The target was N-acetyl-beta-hexosaminidase from Streptomyces spectabilis, represented by a short sequence that may be only one domain of the protein. Its binding site spanned several strands, the neighbouring loops and the end of the C-terminal helix.

Target sequence: MDVHALRSALRASGVPDGYHWIEGVHEPVPTPPDFVYLRGDGQGAWEVGTYERGAWQPLARGLDEAEACRRMLRLLT

The binder was an antibody Fv, with VH and VL each numbered sequentially along the chain.

Starting design: VH: EVQLVESGGGLVQPGGSLRLSCAASGFNLSAYPIHWVRQAPGKGLEWVAAIRVYTGTTYYADSVKGRFTISADTSKNTAYLQMNSLRAEDTAVYYCSRGVPGDDSVVWGQGTLVTVSS VL: DIQMTQSPSSLSASVGDRVTITCRASQDVDDYLAWYQQKPGKAPKLLIYSATSLQSGVPSRFSGSRSGTDFTLTISSLQPEDFATYYCQQYKSYPDTFGQGTKVEIK

Modelled complex:
């Protein structure tokens, strides 16, 4: 699963557009106050976490893209 | 369908305790912030508490700190509000709600009445 | 804590009137401001989020605006179903405080 397939799966599952954030694919504007996110670390790995009132809080780091996407999908569905 | 159902309200004496439940269906409760909001008869809305299950973080209004505890049981997809040392001014309809304002993010339950009276 | 000062506390209006309700935040809340409608015996219903964004299924006669820490809900042409109590809520910082409410009544 890649980030584009993740975006499609989250929408198909009814996850609100303002409650998920996927780097380079879906970055709601203005930034919502709370959401579950997936972002890269600039080193080829991925991080999944929660954004809460201005703070990025990692739940899992060092993931490959497919594992990060599966993790985020499980969290939100 | 996405739904929240509150239960556990009732009549209790001052100084007593009650536990409210907020049962979620149609979504994973742990994925979203869960809030309690109350409304005294004829009065406005008052935010009471929130929980962020993934981080274990809880937040409380000053009026309830030290007396109320918000929690969740992920295996039952249910949030709770434990209310101790109840006072007459805690008399209200208690709502639980999911998420923050946003397109289809916010879901409210129907409310459960708590009456604190001698 | 961020205080939300809502005005007026009540108003009387006729069907077809333009109605405005204001909220002032005691400090900056960015656009993290929502407007709710509540009818007796019902849970609140979200109308506006992010200060100006119309919630799905809400009629276009409802609109929100922001000037700094001042926020306005406008009903362009009041309808019979709009007689209700309206609340603003900031959700920038916990506690997610509400305004005191504005009761809109039939004249």
């Amino acid at each position: 699963m890649d980030v584009h397939a993740l975006r499609s799966a989250l929408r198909a599952s009814g996850v609100p557009d303002g409650y998920h954030w996927i780097e380079g694919v879906h970055e709601p504007v203005p930034t919502p106050p709370d959401f579950v996110y997936l972002r890269g670390d600039g080193q080829g790995a991925w991080e999944v976490g929660t954004y809460e009132r201005g703070a990025w809080q990692p739940l899992a780091r060092g993931l490959d893209e497919a594992e990060a996407c599966r993790r985020m999908l499980r969290l939100l569905t | 369908e996405v739904q929240l159902v509150e239960s556990g309200g009732g009549l209790v004496q001052p100084g007593g305790s009650l536990r409210l439940s907020c049962a979620a269906s149609g979504f994973n409760l742990s994925a979203y912030p869960i809030h309690w909001v109350r409304q005294a008869p004829g009065k406005g809305l008052e935010w009471v508490a929130a929980i962020r299950v993934y981080t274990g973080t809880t937040y409380y209004a000053d009026s309830v700190k030290g007396r109320f505890t918000i929690s969740a049981d992920t295996s039952k997809n249910t949030a709770y509000l434990q209310m101790n040392s109840l006072r007459a001014e805690d008399t209200a309809v208690y709502y639980c709600s999911r998420g923050v304002p946003g397109d289809d993010s916010v879901v409210w339950g129907q409310g459960t009445l708590v009456t604190v009276s001698s | 804590d961020i205080q939300m000062t809502q005005s007026p506390s009540s108003l009387s209006a006729s069907v077809g009137d333009r109605v405005t309700i204001t909220c002032r935040a005691s400090q900056d809340v960015d656009d993290y401001l929502a407007w709710y409608q509540q009818k007796p015996g019902k849970a609140p219903k979200l109308l506006i989020y992010s200060a100006t964004s119309l919630q799905s299924g809400v009629p276009s006669r409802f609109s929100g605006s922001r000037s700094g820490t001042d926020f306005t809900l406008t009903i362009s042409s009041l309808q019979p179903e709009d007689f209700a109590t309206y609340y603003c809520q900031q959700y920038k910082s916990y506690p997610d405080t509400f305004g005191q409410g504005t009761k809109v009544e039939i004249k």

All the structures and effects on binding described here are computed estimates, and none was measured. Each variant was made from the best design at that point, the parent, and compared with it. Residues marked VH or VL belong to the binder, and all others to the target.

In the starting model, CDR-H1 lay against P16, Y19 and the helix end at L75 and L76. CDR-H2 covered the strand residues D34, T50, E52, Q57 and L59, while CDR-H3 reached P16, P33 and D34. VL met the loop from T31 to P33 and the side chain of R53.

## Variant 1: VH Y54I

VH Y54, in CDR-H2, rested against T50, L59 and L75 and hydrogen bonded to the backbone of L75. Once isoleucine was introduced, the Fv became a tighter binder in the prediction, and this variant became the parent.

The isoleucine kept only the contact with T50, but its neighbours gained. VH R52 hydrogen bonded to the backbone of F35, and both VH Y59 and VL Y94 engaged E52. A compact hydrophobic side chain probably let CDR-H2 settle better against the strands, which outweighed the ring's own contacts.

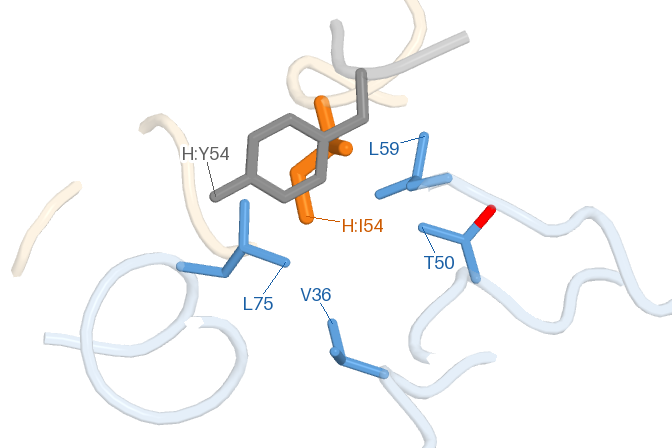
VH Y54I is shown with the old side chain in gray, the new one in orange, and target residues V36, T50, L59 and L75 in blue. In every panel, a dashed line is a polar contact in that particular model; only those that persist from model to model count as bonds in the text.

## Variant 2: VH R52K

In the parent, VH R52 of CDR-H2 formed salt bridges with D34 and E52, hydrogen bonded to Y19 and the backbones of F35 and Y51, and lay against T50. Owing to the lysine replacement, the modelled complex weakened, and the arginine stayed.

Lysine only grazed D34, T50, Y51 and E52, and new contacts from VH I54 to L59 and from VL Y94 to R53 did not compensate. Positive charge alone was evidently insufficient. The broad guanidinium group can donate hydrogen bonds to several partners at once, which the shorter lysine probably could not match.

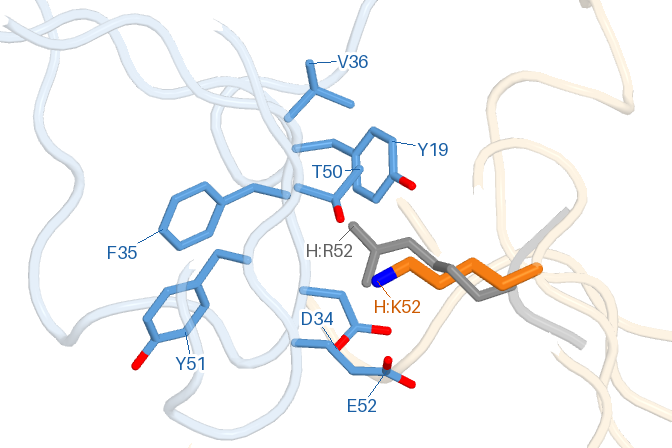
VH R52K is shown with target residues including Y19, D34, F35, Y51 and E52.

## Variant 3: VH Y32M

VH Y32, in CDR-H1, sat against both P16 and Y19. Methionine at this position yielded a binder predicted to be about equivalent to the parent, and it was not carried forward.

It retained the contact with Y19 but not with P16. The backbone hydrogen bond from VH A31 to Y19 and the salt bridge from VH R52 to D34 disappeared, while VL Y94 gained a hydrogen bond to R53. A long, flexible hydrophobic side chain seemed an adequate stand-in for the ring.

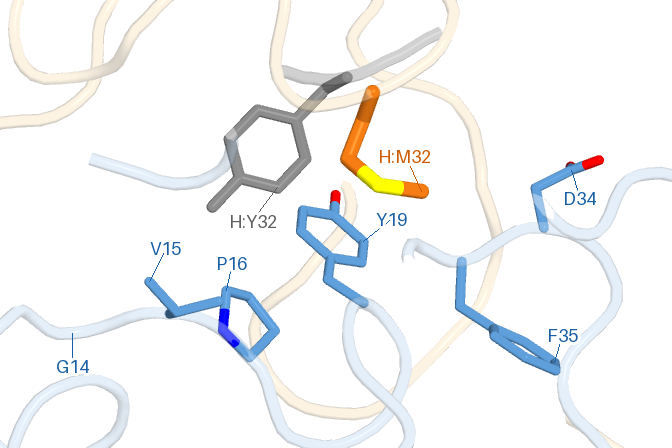
VH Y32M is shown with target residues including P16, Y19, D34 and F35.

## Variant 4: VH Y32H

Histidine then replaced the same tyrosine beside P16 and Y19. Relative to the parent, the predicted affinity was lowered, so the tyrosine remained.

Histidine touched P16 but not Y19, and Y19 also lost its hydrogen bonds with VH A31 and VH R52. VH I54 came away from T50, although VH N28 reached the backbone of T77 and VH V100 met D34. The smaller, more polar ring probably supported Y19 less well than tyrosine or methionine did.

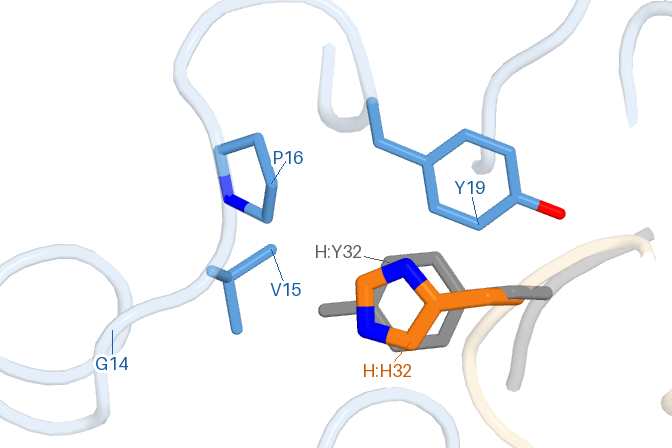
VH Y32H is shown with target residues G14, V15, P16 and Y19.

## Variant 5: VH I54Y and VH D103N

This variant restored tyrosine in place of VH I54, which touched T50, and put asparagine in place of VH D103, a CDR-H3 residue that just brushed P16. With both replacements, the Fv was expected to bind more loosely, and neither was kept.

The tyrosine contacted V36, T50 and L75, and the asparagine lay against Y19 and hydrogen bonded to the backbones of G18 and D34. However, the binding pose shifted. VH A31 lost its hold on Y19 and L76, and VH R52 lost its bond to Y19 and came close to the like charge of R53. The first variant suggested that the tyrosine contributed to the loss, but the effect of the asparagine was never isolated.

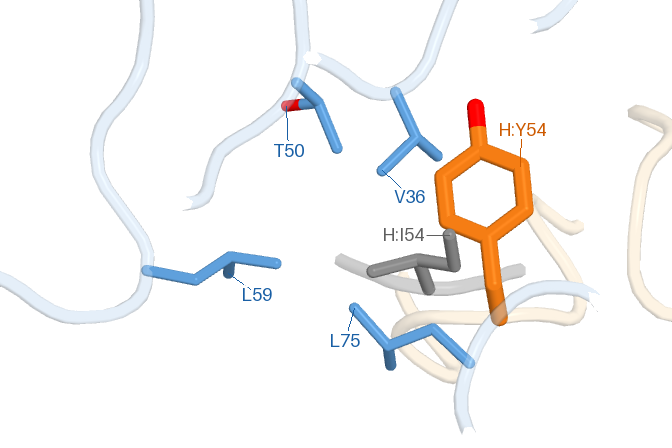
VH I54Y is shown with target residues V36, T50, L59 and L75.

## Variant 6: VL D96L

VL D96, in CDR-L3, formed a salt bridge with R53. When the leucine variant was compared with the parent, its predicted binding was judged far worse, and it was dropped.

Leucine made only marginal contact with R53. VL Y32 and VL Y94 picked up interactions with the arginine, but contacts with T31, Y51 and E52 were lost elsewhere. The likely cost was leaving a positive charge in the interface without its counter-charge.

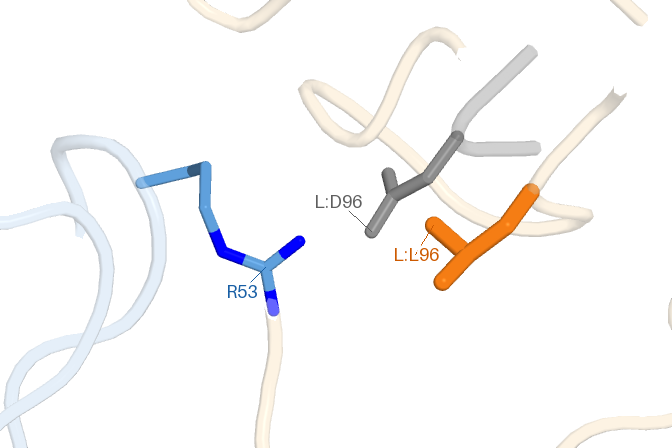
VL D96L is shown with target residue R53.

## Variant 7: VL Y32W

VL Y32, in CDR-L1, hydrogen bonded to the backbone of T31 and leaned on P33. With tryptophan introduced, the Fv was predicted to be neither a tighter nor a weaker binder, and the parent was retained.

The indole gave up the hydrogen bond but covered P32, P33 and R53. Elsewhere, VH N28 engaged T77, while VH R52 lost its bonds to the backbones of F35 and Y51. The gains and losses apparently cancelled.

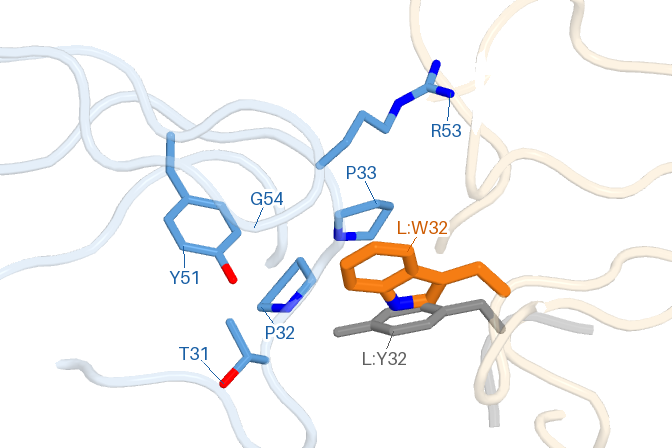
VL Y32W is shown with target residues including T31, P32, P33 and R53.

## Variant 8: VL Y32H

The same tyrosine, with its contacts to T31 and P33, was next replaced by histidine. The computed complex stayed about as strong as before, so the parent was unchanged.

Histidine made the opposite trade to tryptophan, preserving the bond to T31 and losing P33, while VH T55 gained contact with T50. The position seemed to accept rings of different sizes, whether they offered polar or nonpolar contact.

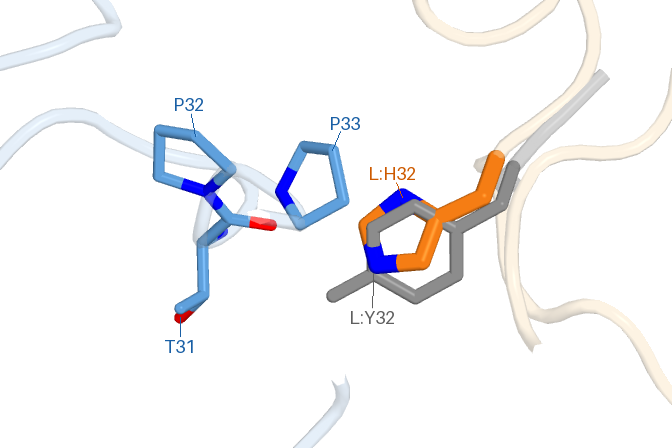
VL Y32H is shown with target residues T31, P32 and P33.

## Variant 9: VH G99P and VL D31N

Neither VH G99 in CDR-H3 nor VL D31 in CDR-L1 had a persistent contact with the target. Proline and asparagine, applied together, yielded a binder predicted to be tighter, and both passed into the new parent.

The new residues made no lasting contact either, but the adjacent VH V100 moved from P33 to P16 and Y19. Proline may have restricted CDR-H3 to a favorable shape, and asparagine removed a negative charge facing a somewhat acidic target. Since neither was tested alone, the credit could not be divided.

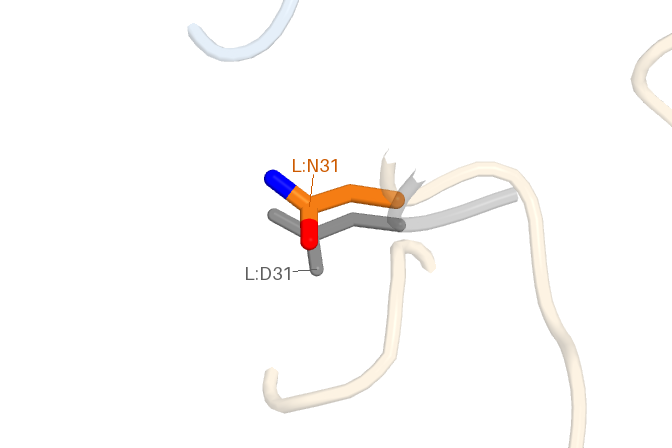
VL D31N is shown, with no target residue close enough to be drawn.

## Variant 10: VH Y59F and VH D103E

VH Y59, in CDR-H2, lay against E52 and hydrogen bonded to it, whereas VH D103 had no consistent partner in this parent. With phenylalanine and glutamate in their places, the predicted affinity was neither raised nor lowered, and the pair was set aside.

Phenylalanine, lacking the hydroxyl, scarcely reached E52, and glutamate found no stable contact. The hydrogen bond therefore looked dispensable, unless the glutamate masked its loss.

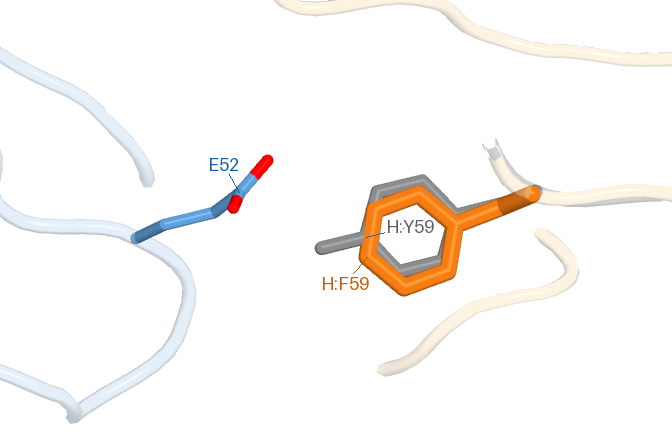
VH Y59F is shown with target residue E52.

## Variant 11: VL D96W

Here tryptophan replaced VL D96, the salt-bridge partner of R53. In the model this variant bound the target far more loosely, and the aspartate stayed.

The indole hardly engaged R53, although VL Y32 came into contact with it. VH R52 lost its hydrogen bonds to Y19 and Y51, and VH Y59 its bond to E52. An aromatic ring can stack on arginine, but this result and the leucine result together pointed to a need for a small acidic group.

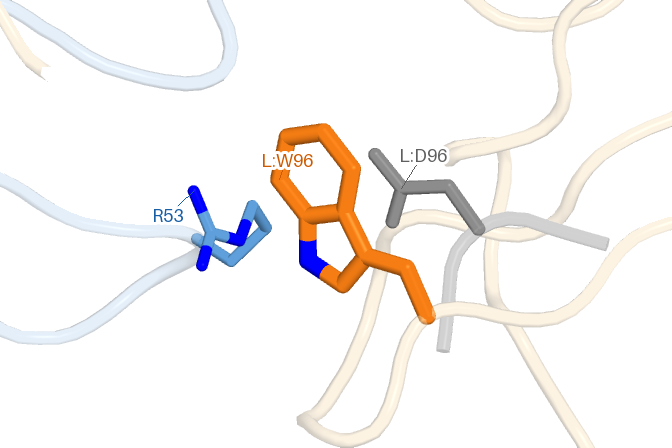
VL D96W is shown with target residue R53.

## Variant 12: VH N28T

VH N28, in CDR-H1, made only glancing contact with T77, the last residue of the target sequence. Set against the parent, the threonine variant was judged better in predicted binding, and it became the new parent.

Threonine hydrogen bonded to the backbone of T77, and VH T55 gained contact with T50. The short, branched side chain probably held its hydroxyl in place more reliably than asparagine held its amide.

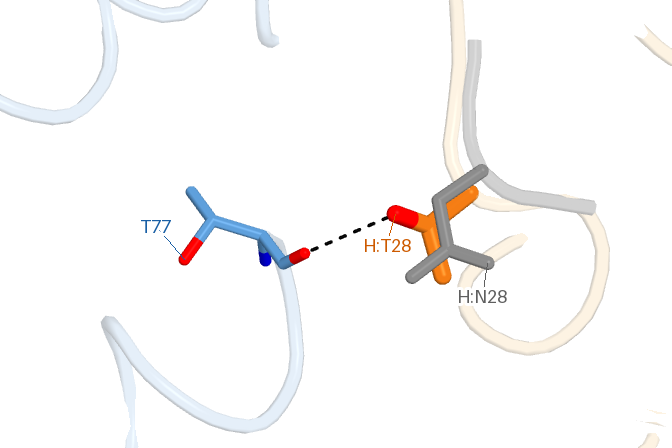
VH N28T is shown with target residue T77.

## Variant 13: VL N31L

VL N31 had no regular contact with the target. Once leucine was introduced, the expected binding became neither tighter nor weaker, and the asparagine was retained.

Leucine did reach P30, but a small hydrophobic contact at the rim of the interface apparently added little.

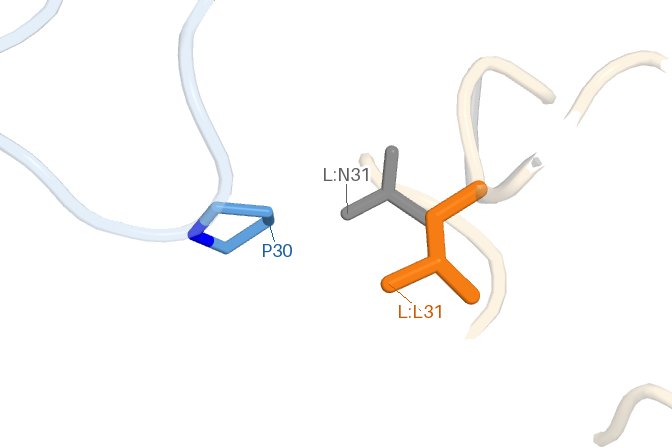
VL N31L is shown with target residue P30.

## Variant 14: VH Y32V

Valine replaced VH Y32, which still lay against P16 and Y19. With this replacement the modelled complex weakened greatly, and the parent stood.

Valine touched Y19 but not P16. VH A31 and VH R52 both lost their hydrogen bonds to Y19, and new contacts, including VH R98 with Y19 and VH I54 with L75, did not make up for it. Methionine had also lost P16 without a predicted penalty, so that contact alone could not explain the result. More likely, valine was too short to fill the space and keep the surroundings of Y19 in order.

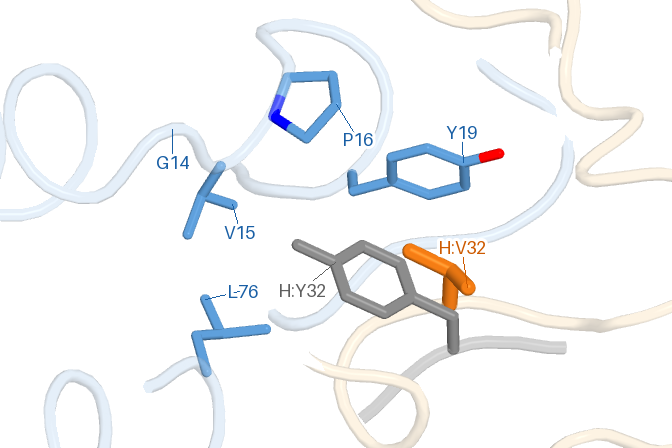
VH Y32V is shown with target residues including P16, Y19 and L76.

## Variant 15: VH T28Y

VH T28 hydrogen bonded to the backbone of T77. Tyrosine at this position yielded a binder predicted to be looser, so the threonine was kept.

The ring lost that bond and only skimmed L75. Y19 gained contacts with VH R98 and VH S105 but lost its hydrogen bonds with VH A31 and VH R52, and VH V100 left P16. The bulky side chain probably could not fit against the chain end without disturbing CDR-H1.

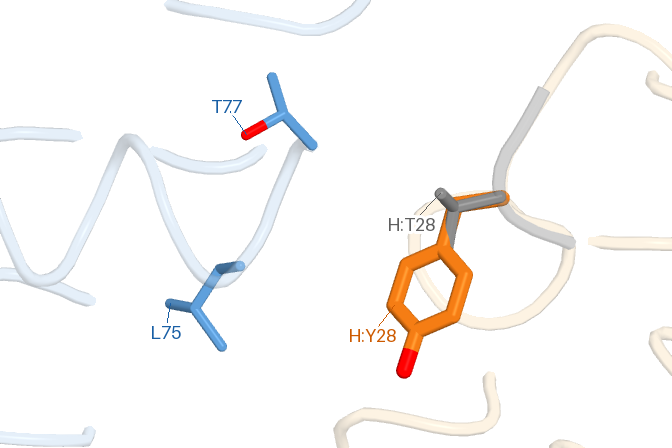
VH T28Y is shown with target residues L75 and T77.

## Variant 16: VH R98V

VH R98, at the base of CDR-H3, had only a faint contact with P16. When valine replaced it, the predicted affinity fell far below that of the parent, and the arginine remained.

Valine had no sustained contact with the target, and the only other change was a new hydrogen bond from VL Y94 to R53. The contacts did not explain so large a loss. Arginine at this position often supports the conformation of CDR-H3, and it may have done so here.

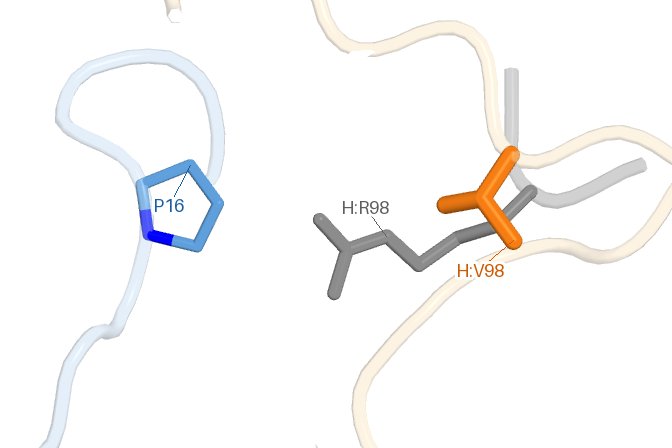
VH R98V is shown with target residue P16.

## The final design

The best design overall was variant 12, which carried VH N28T, VH Y54I, VH G99P and VL D31N. It was predicted to bind far better than the starting design, and its interface was modelled with confidence.

Final design: VH: EVQLVESGGGLVQPGGSLRLSCAASGFTLSAYPIHWVRQAPGKGLEWVAAIRVITGTTYYADSVKGRFTISADTSKNTAYLQMNSLRAEDTAVYYCSRPVPGDDSVVWGQGTLVTVSS VL: DIQMTQSPSSLSASVGDRVTITCRASQDVDNYLAWYQQKPGKAPKLLIYSATSLQSGVPSRFSGSRSGTDFTLTISSLQPEDFATYYCQQYKSYPDTFGQGTKVEIK

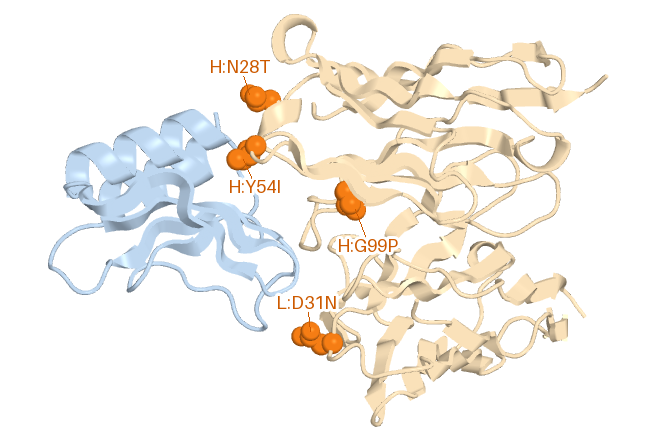
The whole final complex is shown with the target in pale blue, the binder in pale orange, and the side chains that differ from the start as orange spheres.

## What this target wants from a binder

The predictions favored an interface built around Y19 and R53. On the VL side, R53 called for the carboxylate of VL D96, flanked by VL Y91 and VL Y94. On the VH side, they favored arginine at VH 52, bonding to Y19 and the strand backbones, and tyrosine at VH 32 against P16 and Y19, with methionine an acceptable substitute. Loss of the hydrogen bond between VH R52 and Y19 recurred among variants predicted to be weaker.

Compact side chains were preferred toward the edges, with isoleucine at VH 54 over T50 and L59, and threonine at VH 28 bonding to T77. The models also favored keeping VH R98 and the pair VH P99 and VL N31, although these had little direct contact with the target. VL 32 tolerated tryptophan or histidine, and VL 31 tolerated leucine, without predicted gain.

The predictions argued against hydrophobic residues at VL 96, lysine at VH 52, valine or histidine at VH 32, tyrosine at VH 28 or VH 54, and valine at VH 98.